# Side-chain changes in a minibinder for ribosomal protein L10

The target is 50S ribosomal protein L10 from Candidatus Absconditabacteria.

Target sequence: MALTRKEKEKLAAQYNEELMNASNVVALRQSSIPVNEINRLRMDVYDAGGRLKVVKKRVFLRSLKESSYEEVSLDELAGSLIVLYSVEDEFAPLKVVAKQKKQWKKEKKEFELDYLGGWFDKSWKDSSYVEELANLPTRDELIGKFAFMVRYPLQGFTAAVGQIAKKSEEK

Starting binder: SEDSRLMRKYLRVRQKLRNGELEGLEEDVIEVFDSMIRLTEDPEIKRRLEENKDEMVRKVRKEAKFRRR

Modelled complex:
């Protein structure tokens, strides 16, 4: 059933409040995820300090504008849209989603959850940026990587530093 | 949180390195290492982090001098 004007206004107000309270917002596309699986993920996200919500695209796009978030086109939000709000922790909810996606892939599930992009400091970042955040090491992993970087080169960081070192050596 | 602040600093460094942006990079690298040093209790790990901080800063300064010619 199509939403009434009253229902759209209620959703917009709800989305405005959620956008105001979030430290960042990630847009996800779901493909045929069973209700039991999405409900488990919603609970795990909630426990990690986030909120996972199915939204109405046109109402959500309006709320982005009203909340001074960078606007995006409908093409950026293709498919069945789910939004991840990180409220109490900036990165933990996204890492929960990333962990679940890895588990589903390991179990060879036929349904998918894809990163479309996200708003960080109200500015839109593409799926590559979200992927990087989702795969960030833990604090202890990062400390280990930097403490032992001669023996255990850090991937993205080491590649960039290596280019600097290569330029210096070529002199 | 302290972990979130560390991750933001780390991401800023990665973004600058990817973009070839040297402005503020030395300071950002120092902040990442100092945060990690503060967050670890093991003296040997702290020592390694201090040494690697100095090496990384040296590499960043060398690149900055090369680009200013």
């Amino acid at each position: 059933m199509a939403l009434t004007r009253k229902e759209k206004e209620k959703l917009a107000a709800q989305y405005n409040e959620e956008l105001m309270n979030a430290s960042n917002v990630v847009a996800l596309r779901q493909s045929s995820i069973p209700v039991n699986e999405i409900n488990r993920l919603r609970m795990d996200v909630y426990d990690a300090g986030g909120r996972l919500k199915v939204v109405k695209k046109r109402v959500f796009l309006r709320s982005l504008k009203e909340s001074s978030y960078e606007e995006v086109s409908l093409d950026e939000l293709a498919g069945s849209l789910i939004v991840l709000y990180s409220v109490e922790d900036e990165f933990a909810p996204l890492k929960v989603v990333a962990k679940q996606k890895k588990q589903w892939k390991k179990e060879k599930k036929e349904f998918e959850l894809d990163y479309l992009g996200g708003w960080f400091d109200k500015s839109w970042k593409d799926s590559s940026y979200v992927e990087e955040l989702a795969n960030l090491p833990t604090r202890d992993e990062l400390i280990g990587k930097f403490a032992f970087m001669v023996r255990y080169p850090l991937q993205g960081f080491t590649a960039a530093v290596g280019q600097i070192a290569k330029k210096s050596e070529e002199k | 949180s302290e972990d979130s602040r560390l991750m933001r600093k780390y991401l800023r460094v990665r973004q600058k390195l990817r973009n070839g942006e040297l402005e503020g990079l030395e300071e950002d690298v120092i902040e990442v290492f100092d945060s990690m040093i503060r967050l670890t209790e093991d003296p040997e790990i702290k020592r390694r982090l201090e040494e690697n901080k100095d090496e990384m800063v040296r590499k960043v300064r060398k690149e900055a001098k090369f680009r200013r010619r």

All structures here are computed rather than measured, so every effect on binding is a prediction.

## 1. S4N+M7L+M36L+R67Q

In the starting binder, the first parent, S4 rests on target F91, M7 on F91, L136 and L142, and M36 on L142, I143 and F146. Binder R67 has no lasting contact. Together the changes are predicted to tighten the binder's hold, and this candidate becomes the parent.

N4 keeps F91 and adds a hydrogen bond to target D89. L7 gives up L142, L36 keeps the methionine's partners, and Q67 grazes target I164 and S168. The hydrogen bond and the less flexible leucines may both help, but no single change can be credited.

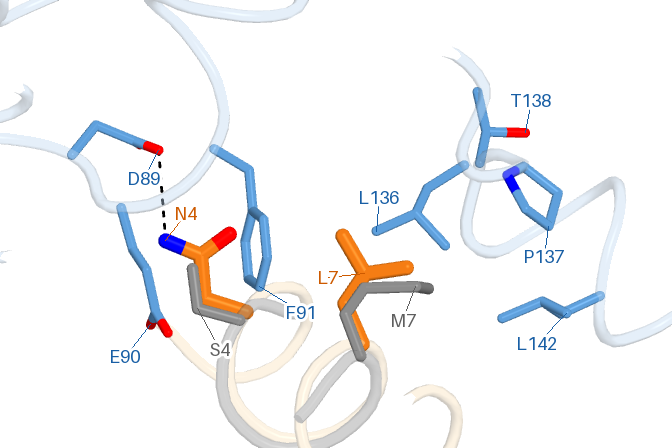
M7L and S4N near target D89, F91, L136 and L142, with old side chains in gray, new ones in orange and target residues in blue. Dashes in these pictures mark polar contacts in a single prediction; a bond that most other predictions lack is treated as absent in the text.

## 2. N4L+L7W+R8K+R14N

On the binder's first helix, N4 bonds to target D89, L7 touches F91 and L136, and R8 and R14 form salt bridges with E90 and E132. The predicted effect on binding is strongly unfavorable, and the parent stays.

The candidate cannot be placed reliably. Lost polar contacts or crowding by tryptophan could each be responsible.

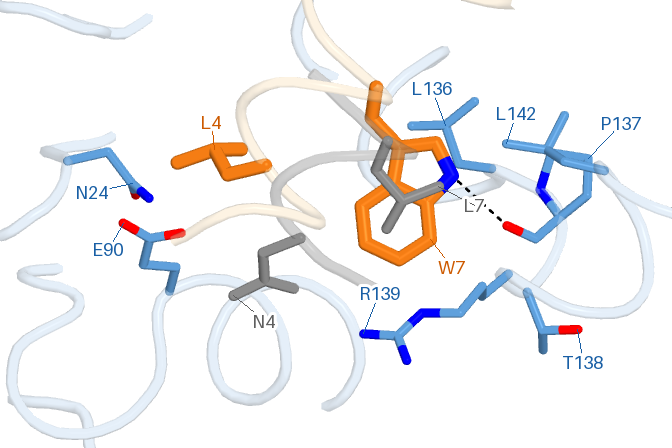
L7W and N4L with target E90, L136, R139 and L142.

## 3. N4V

Binder N4 lies against target F91 while hydrogen bonding to D89. Valine here is expected to impair binding severely, and it is not kept.

No dependable binding mode emerges. Valine cannot donate a side-chain hydrogen bond, and its branched shape may also suit the start of the helix poorly.

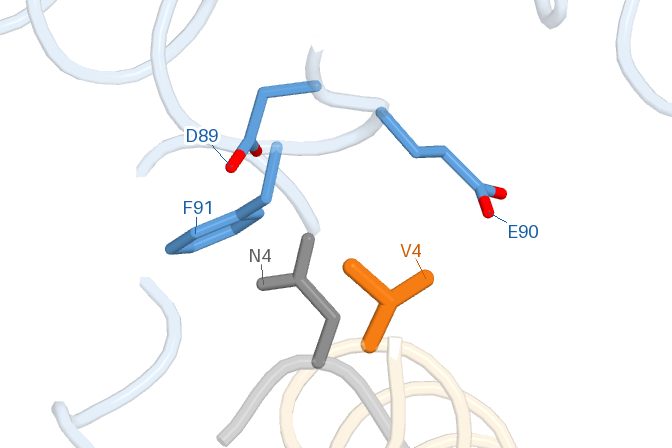
N4V beside target D89, E90 and F91.

## 4. N52L

In the binder's third helix, N52 hydrogen bonds to the backbone of target F146 and A147 and touches M149. Against the parent, N52L is predicted to bind far worse and is dropped.

L52 meets target F146, V150 and L154, while binder V13 loses target F157 and binder E63 loses A165. Leucine is similar in size but has no amide, so the backbone bonds likely supply an anchor that nonpolar contact cannot replace.

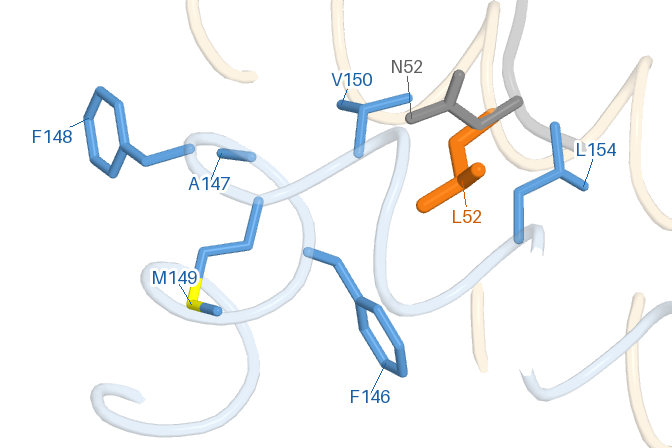
N52L among target F146, A147, M149, V150 and L154.

## 5. N4P

This change again replaces binder N4, the partner of target D89 and F91. The modelled hold becomes far looser, so the asparagine remains.

The complex has no trustworthy arrangement. Like valine, proline offers D89 no hydrogen bond, and it constrains the backbone too. Since the starting serine also lacks that bond, a broader preference for polar residues may be involved.

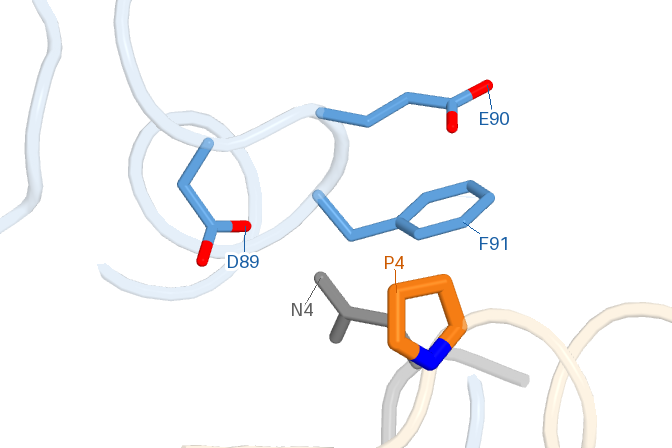
N4P beside target D89, E90 and F91.

## 6. R14M

Binder R14, in the first helix, lies along target E132 and forms a salt bridge with it. Methionine has essentially no predicted effect on binding, and the parent is retained.

M14 only brushes target E132 and F157, while binder M56 shifts from target L154 to M149. The salt bridge appears dispensable, perhaps because binder R18 also pairs with E132.

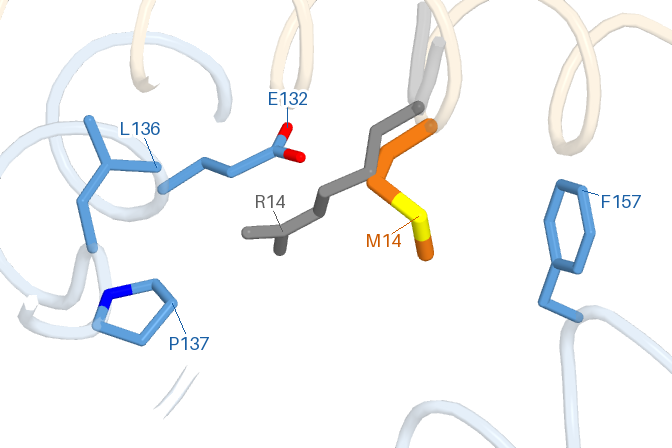
R14M with target E132, L136 and F157.

## 7. R8F+G20Y+R48W+M56V

Binder R8 pairs with target E90, and the loop residue G20 grazes I164. In the binder's third helix, R48 touches target F148, and M56 touches L154 and F157. The combination is predicted to weaken binding greatly and is set aside.

Its position on the target is uncertain. Losing the E90 salt bridge and replacing a flexible loop glycine are plausible costs, though neither is isolated.

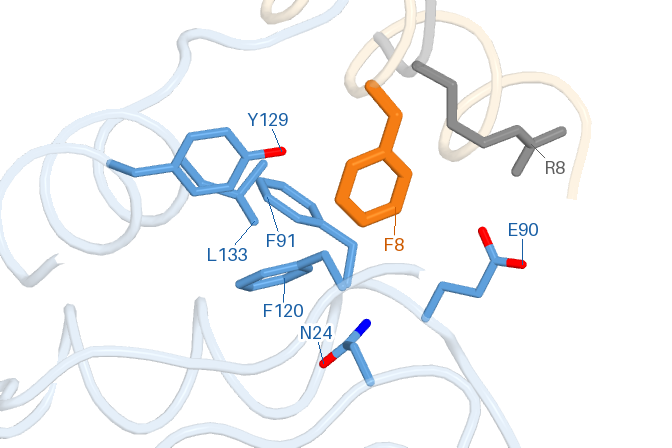
R8F with target E90, F91, Y129 and L133.

## 8. L7I

Binder L7 spans target F91 and L136. Compared with the parent, L7I is expected to bind worse, so leucine stays.

I7 retains F91 but no longer reaches L136. Farther off, binder M56 gains target M149 and binder E63 loses A165. Isoleucine branches closer to the backbone than leucine or methionine, which suggests that shape matters here as well as hydrophobicity.

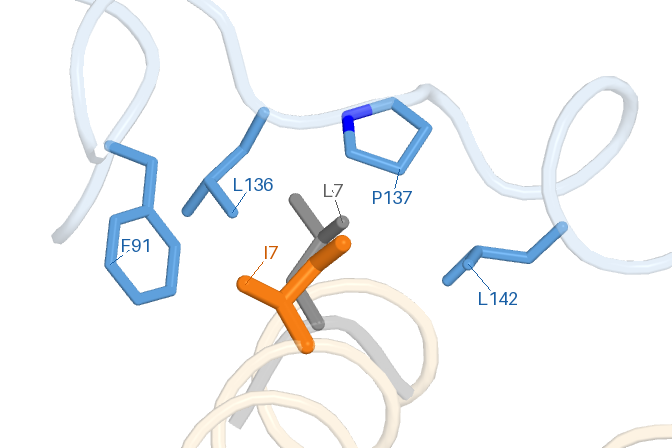
L7I near target F91, L136 and L142.

## 9. L36W

From the binder's second helix, L36 contacts target L142, I143 and F146. Tryptophan leaves the predicted hold much looser and is not adopted.

W36 touches the same residues, but binder L6 loses target L142 and binder Y10 loses P137, while N4 gains E90. The large ring may displace the first helix from a patch that accommodates leucine or methionine.

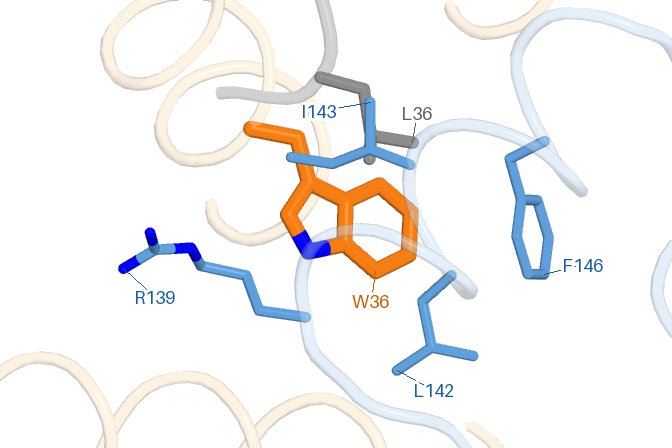
L36W against target L142, I143 and F146.

## 10. M56R

Binder M56 sits against target L154 and F157. Arginine is about neutral for computed binding, and the parent is unchanged.

R56 turns to target M149, and binder V13, L17 and L22 lose target F157, A160 and I164, respectively. The contacts do not explain why these losses cost so little.

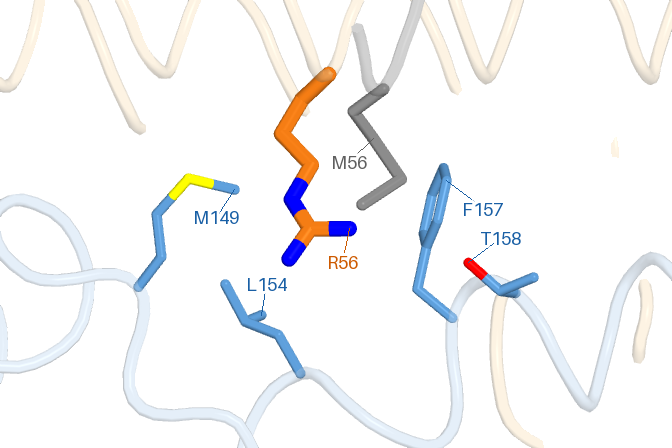
M56R among target M149, L154, F157 and T158.

## 11. R8Q+V13T+V32T+K59I

Binder R8 forms a salt bridge with target E90, while V13, V32 and K59 touch target F157, F146 and T158, respectively. These changes are expected to impair binding substantially, and none is carried forward.

Q8 hydrogen bonds to E90, neither threonine keeps a stable contact, and I59 only skims T158. Contacts with target A160, I164 and A165 also disappear. Hydroxyl groups may be poor partners for the aromatic rings, but the lost charge pair could contribute as well.

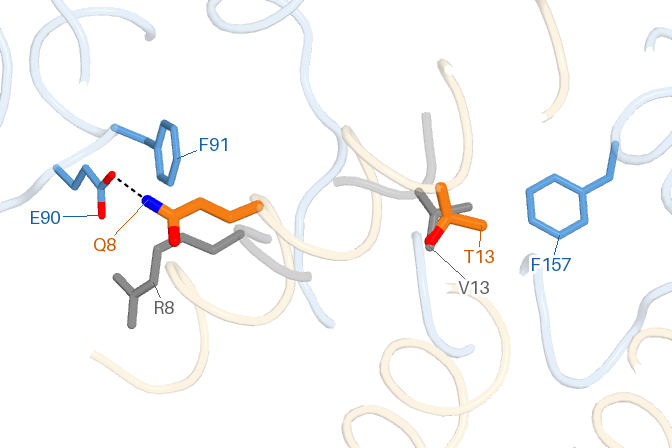
R8Q and V13T with target E90, F91 and F157.

## 12. L22M+T40I+L49D+M56E

In the binder's loops, L22 touches target I164 and T40 grazes I143. Binder L49 covers target F146 and A147, and M56 meets L154 and F157. This candidate is predicted to bind far worse than the parent and is discarded.

It finds no reliable placement. Carboxylates are costly to bury against nonpolar surfaces, making D49 and E56 plausible but unproven causes.

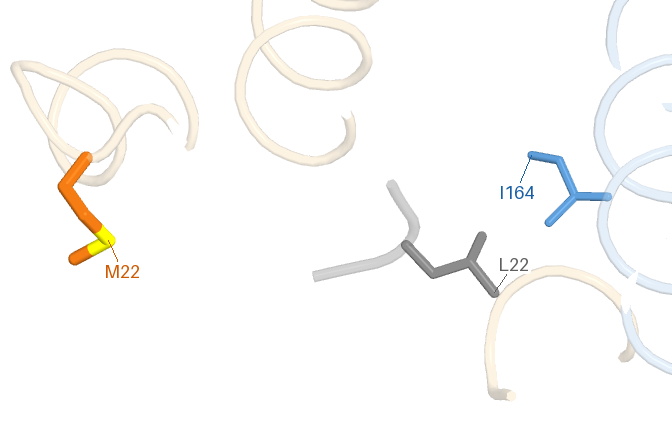
L22M near target I164, with the variant laid onto the parent's pose.

## 13. R8V

Binder R8 contacts target E90 and F91 and pairs its charge with E90. Valine loosens the modelled hold, so arginine is kept.

V8 touches only F91. The missing salt bridge is the likely cost, although valine's weaker helix preference may add to it.

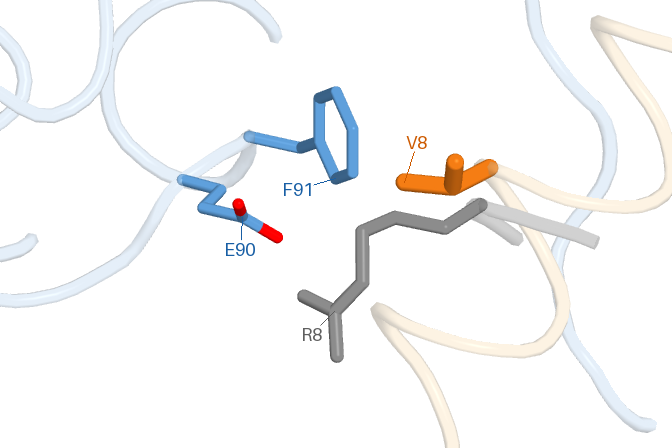
R8V beside target E90 and F91.

## 14. N4P+R14I+L17I+R18K

Binder N4 bonds to target D89, R14 and R18 both pair with E132, and L17 reaches F157, A160, V161 and I164. For predicted binding the set is highly unfavorable, and the parent stands.

P4 retains only F91, I14 grazes E132, I17 keeps only F157, and K18 preserves its salt bridge. Binder D3 and L6 lose target R139, despite new hydrogen bonds from binder E2 to the R139 backbone and from Q15 to E132. Proline is heavily penalized alone and may suffice to explain this.

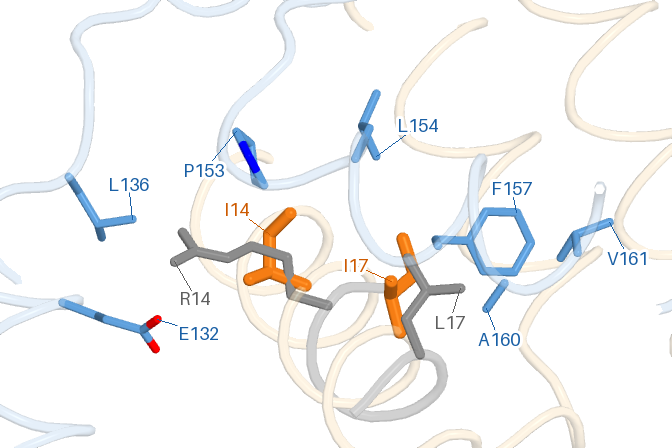
L17I and R14I with target E132, F157, A160 and V161.

## 15. L11F

Binder L11, midway along the first helix, touches target L133. Phenylalanine is predicted to improve binding, and this candidate becomes the parent.

F11 keeps L133 and extends to target Y129, E132 and L136, although binder E63 loses target A165. The ring appears to fill a largely nonpolar space that leucine only partly occupies.

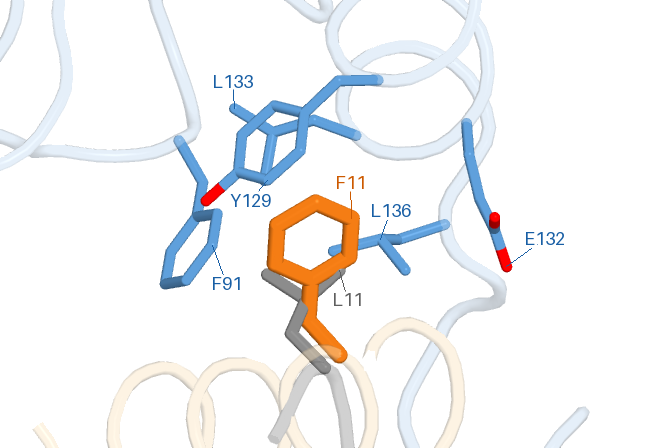
L11F among target Y129, E132, L133 and L136.

## 16. D3Q+Q15W+L22E+L39Q

Binder D3 forms a salt bridge with target R139, which L39 also touches. Binder Q15 lies on target Y129 and bonds to E132, and L22 contacts I164. Relative to the new parent, this candidate is expected to bind much worse and is not retained.

Q3 scarcely reaches R139, W15 keeps Y129 without the E132 bond, and E22 has no persistent partner. A hydrogen bond from Q39 to R139 apparently cannot offset these losses, whose separate costs are unknown.

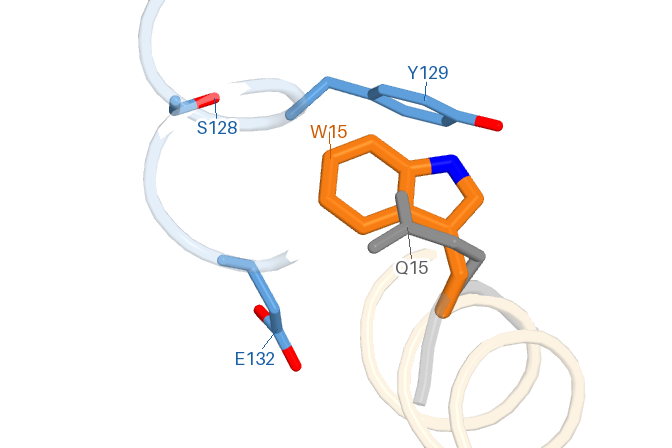
Q15W near target S128, Y129 and E132.

## 17. F11Y+L22R+L36H+L39Y

Binder F11 sits among target Y129, E132, L133 and L136, and L36 against L142, I143 and F146. Binder L22 and L39 touch target I164 and R139, respectively. The predicted hold is far looser with these changes, and the parent remains.

The binding mode is unresolved. Each change adds polarity to a hydrophobic side chain at the interface, which may collectively undermine packing.

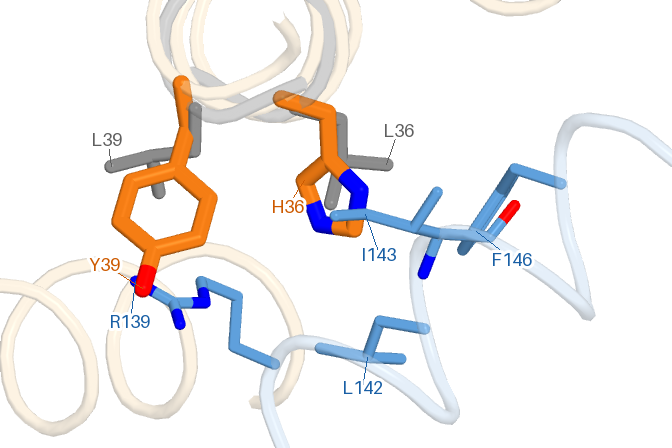
L36H and L39Y near target R139, L142, I143 and F146, with the variant laid onto the parent's pose.

## 18. A64I

Binder A64, late in the third helix, has no consistent target contact. Isoleucine has little or no predicted effect on binding and is not carried forward.

I64 reaches target V161 and A165. Binder L22, V60 and Q67 gain target A165, V161 and G162, respectively, while E63 loses V161. Extra contact at this edge seems to add little, for reasons the contacts leave unclear.

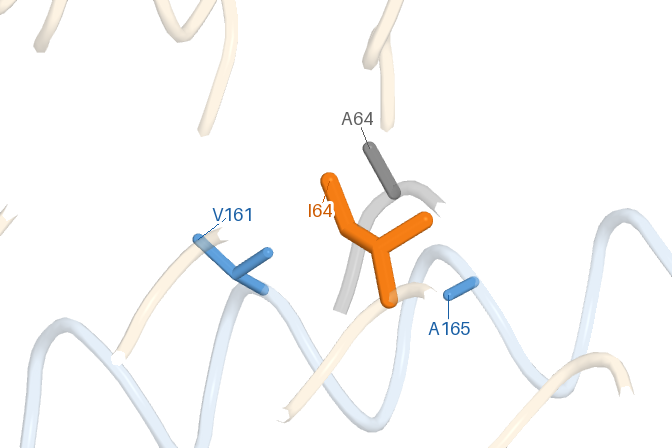
A64I near target V161 and A165, with the old binder laid onto the new pose.

## 19. R14T

Binder R14 still forms its salt bridge with target E132. Threonine is expected to make no appreciable difference to binding, and the parent is kept.

T14 hydrogen bonds to E132 instead. Since methionine is tolerated too, this position seems to require neither charge nor a polar bond.

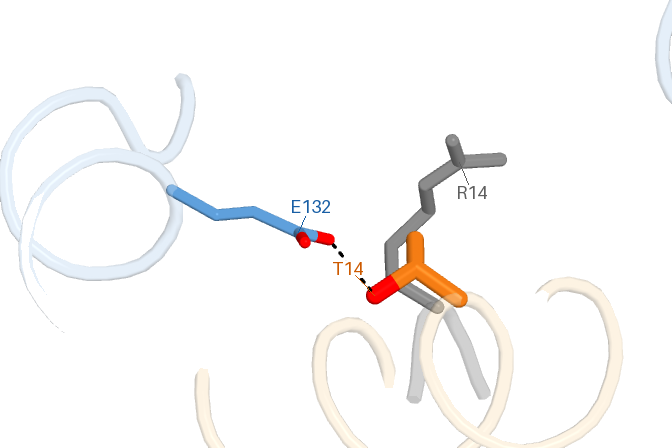
R14T beside target E132.

## The final design and the target's preferences

The best design is candidate 15, carrying S4N+M7L+L11F+M36L+R67Q, and it is predicted to bind far better than the starting binder, with a confidently modelled interface.

Final binder: SEDNRLLRKYFRVRQKLRNGELEGLEEDVIEVFDSLIRLTEDPEIKRRLEENKDEMVRKVRKEAKFQRR

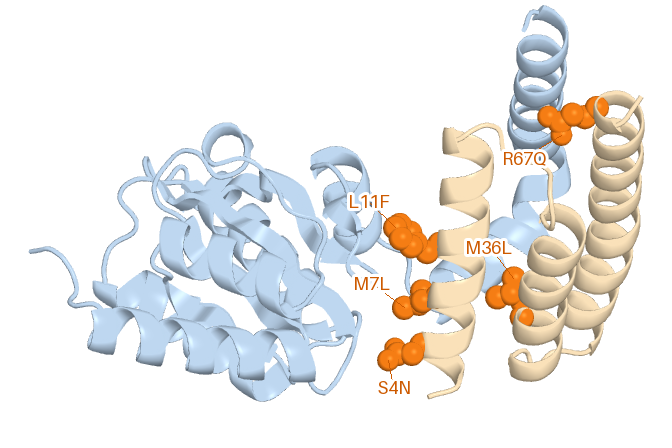
The final complex, with the target in pale blue, the binder in pale orange and side chains that differ from the start as orange spheres.

The predictions favor closely fitted hydrophobic side chains at the center of the interface. Binder position 7 suits leucine, spanning target F91 and L136; position 11 suits phenylalanine, against Y129, L133 and L136; and position 36 suits a medium aliphatic residue, against L142, I143 and F146. Binder Y10, V32, F33 and L49 also cover target F146, though none is tested alone.

The favored polar anchors are binder N4 for target D89, R8 for E90, and N52 for the backbone of F146 and A147. The pairing of binder D3 with target R139 is present but never isolated. Binder positions 14, 56 and 64 tolerate the single changes tried, without predicted gain.

The models argue against nonpolar replacements at binder positions 4 and 52, valine at 8, isoleucine at 7 and tryptophan at 36. They also disfavor making several hydrophobic contact residues polar at once.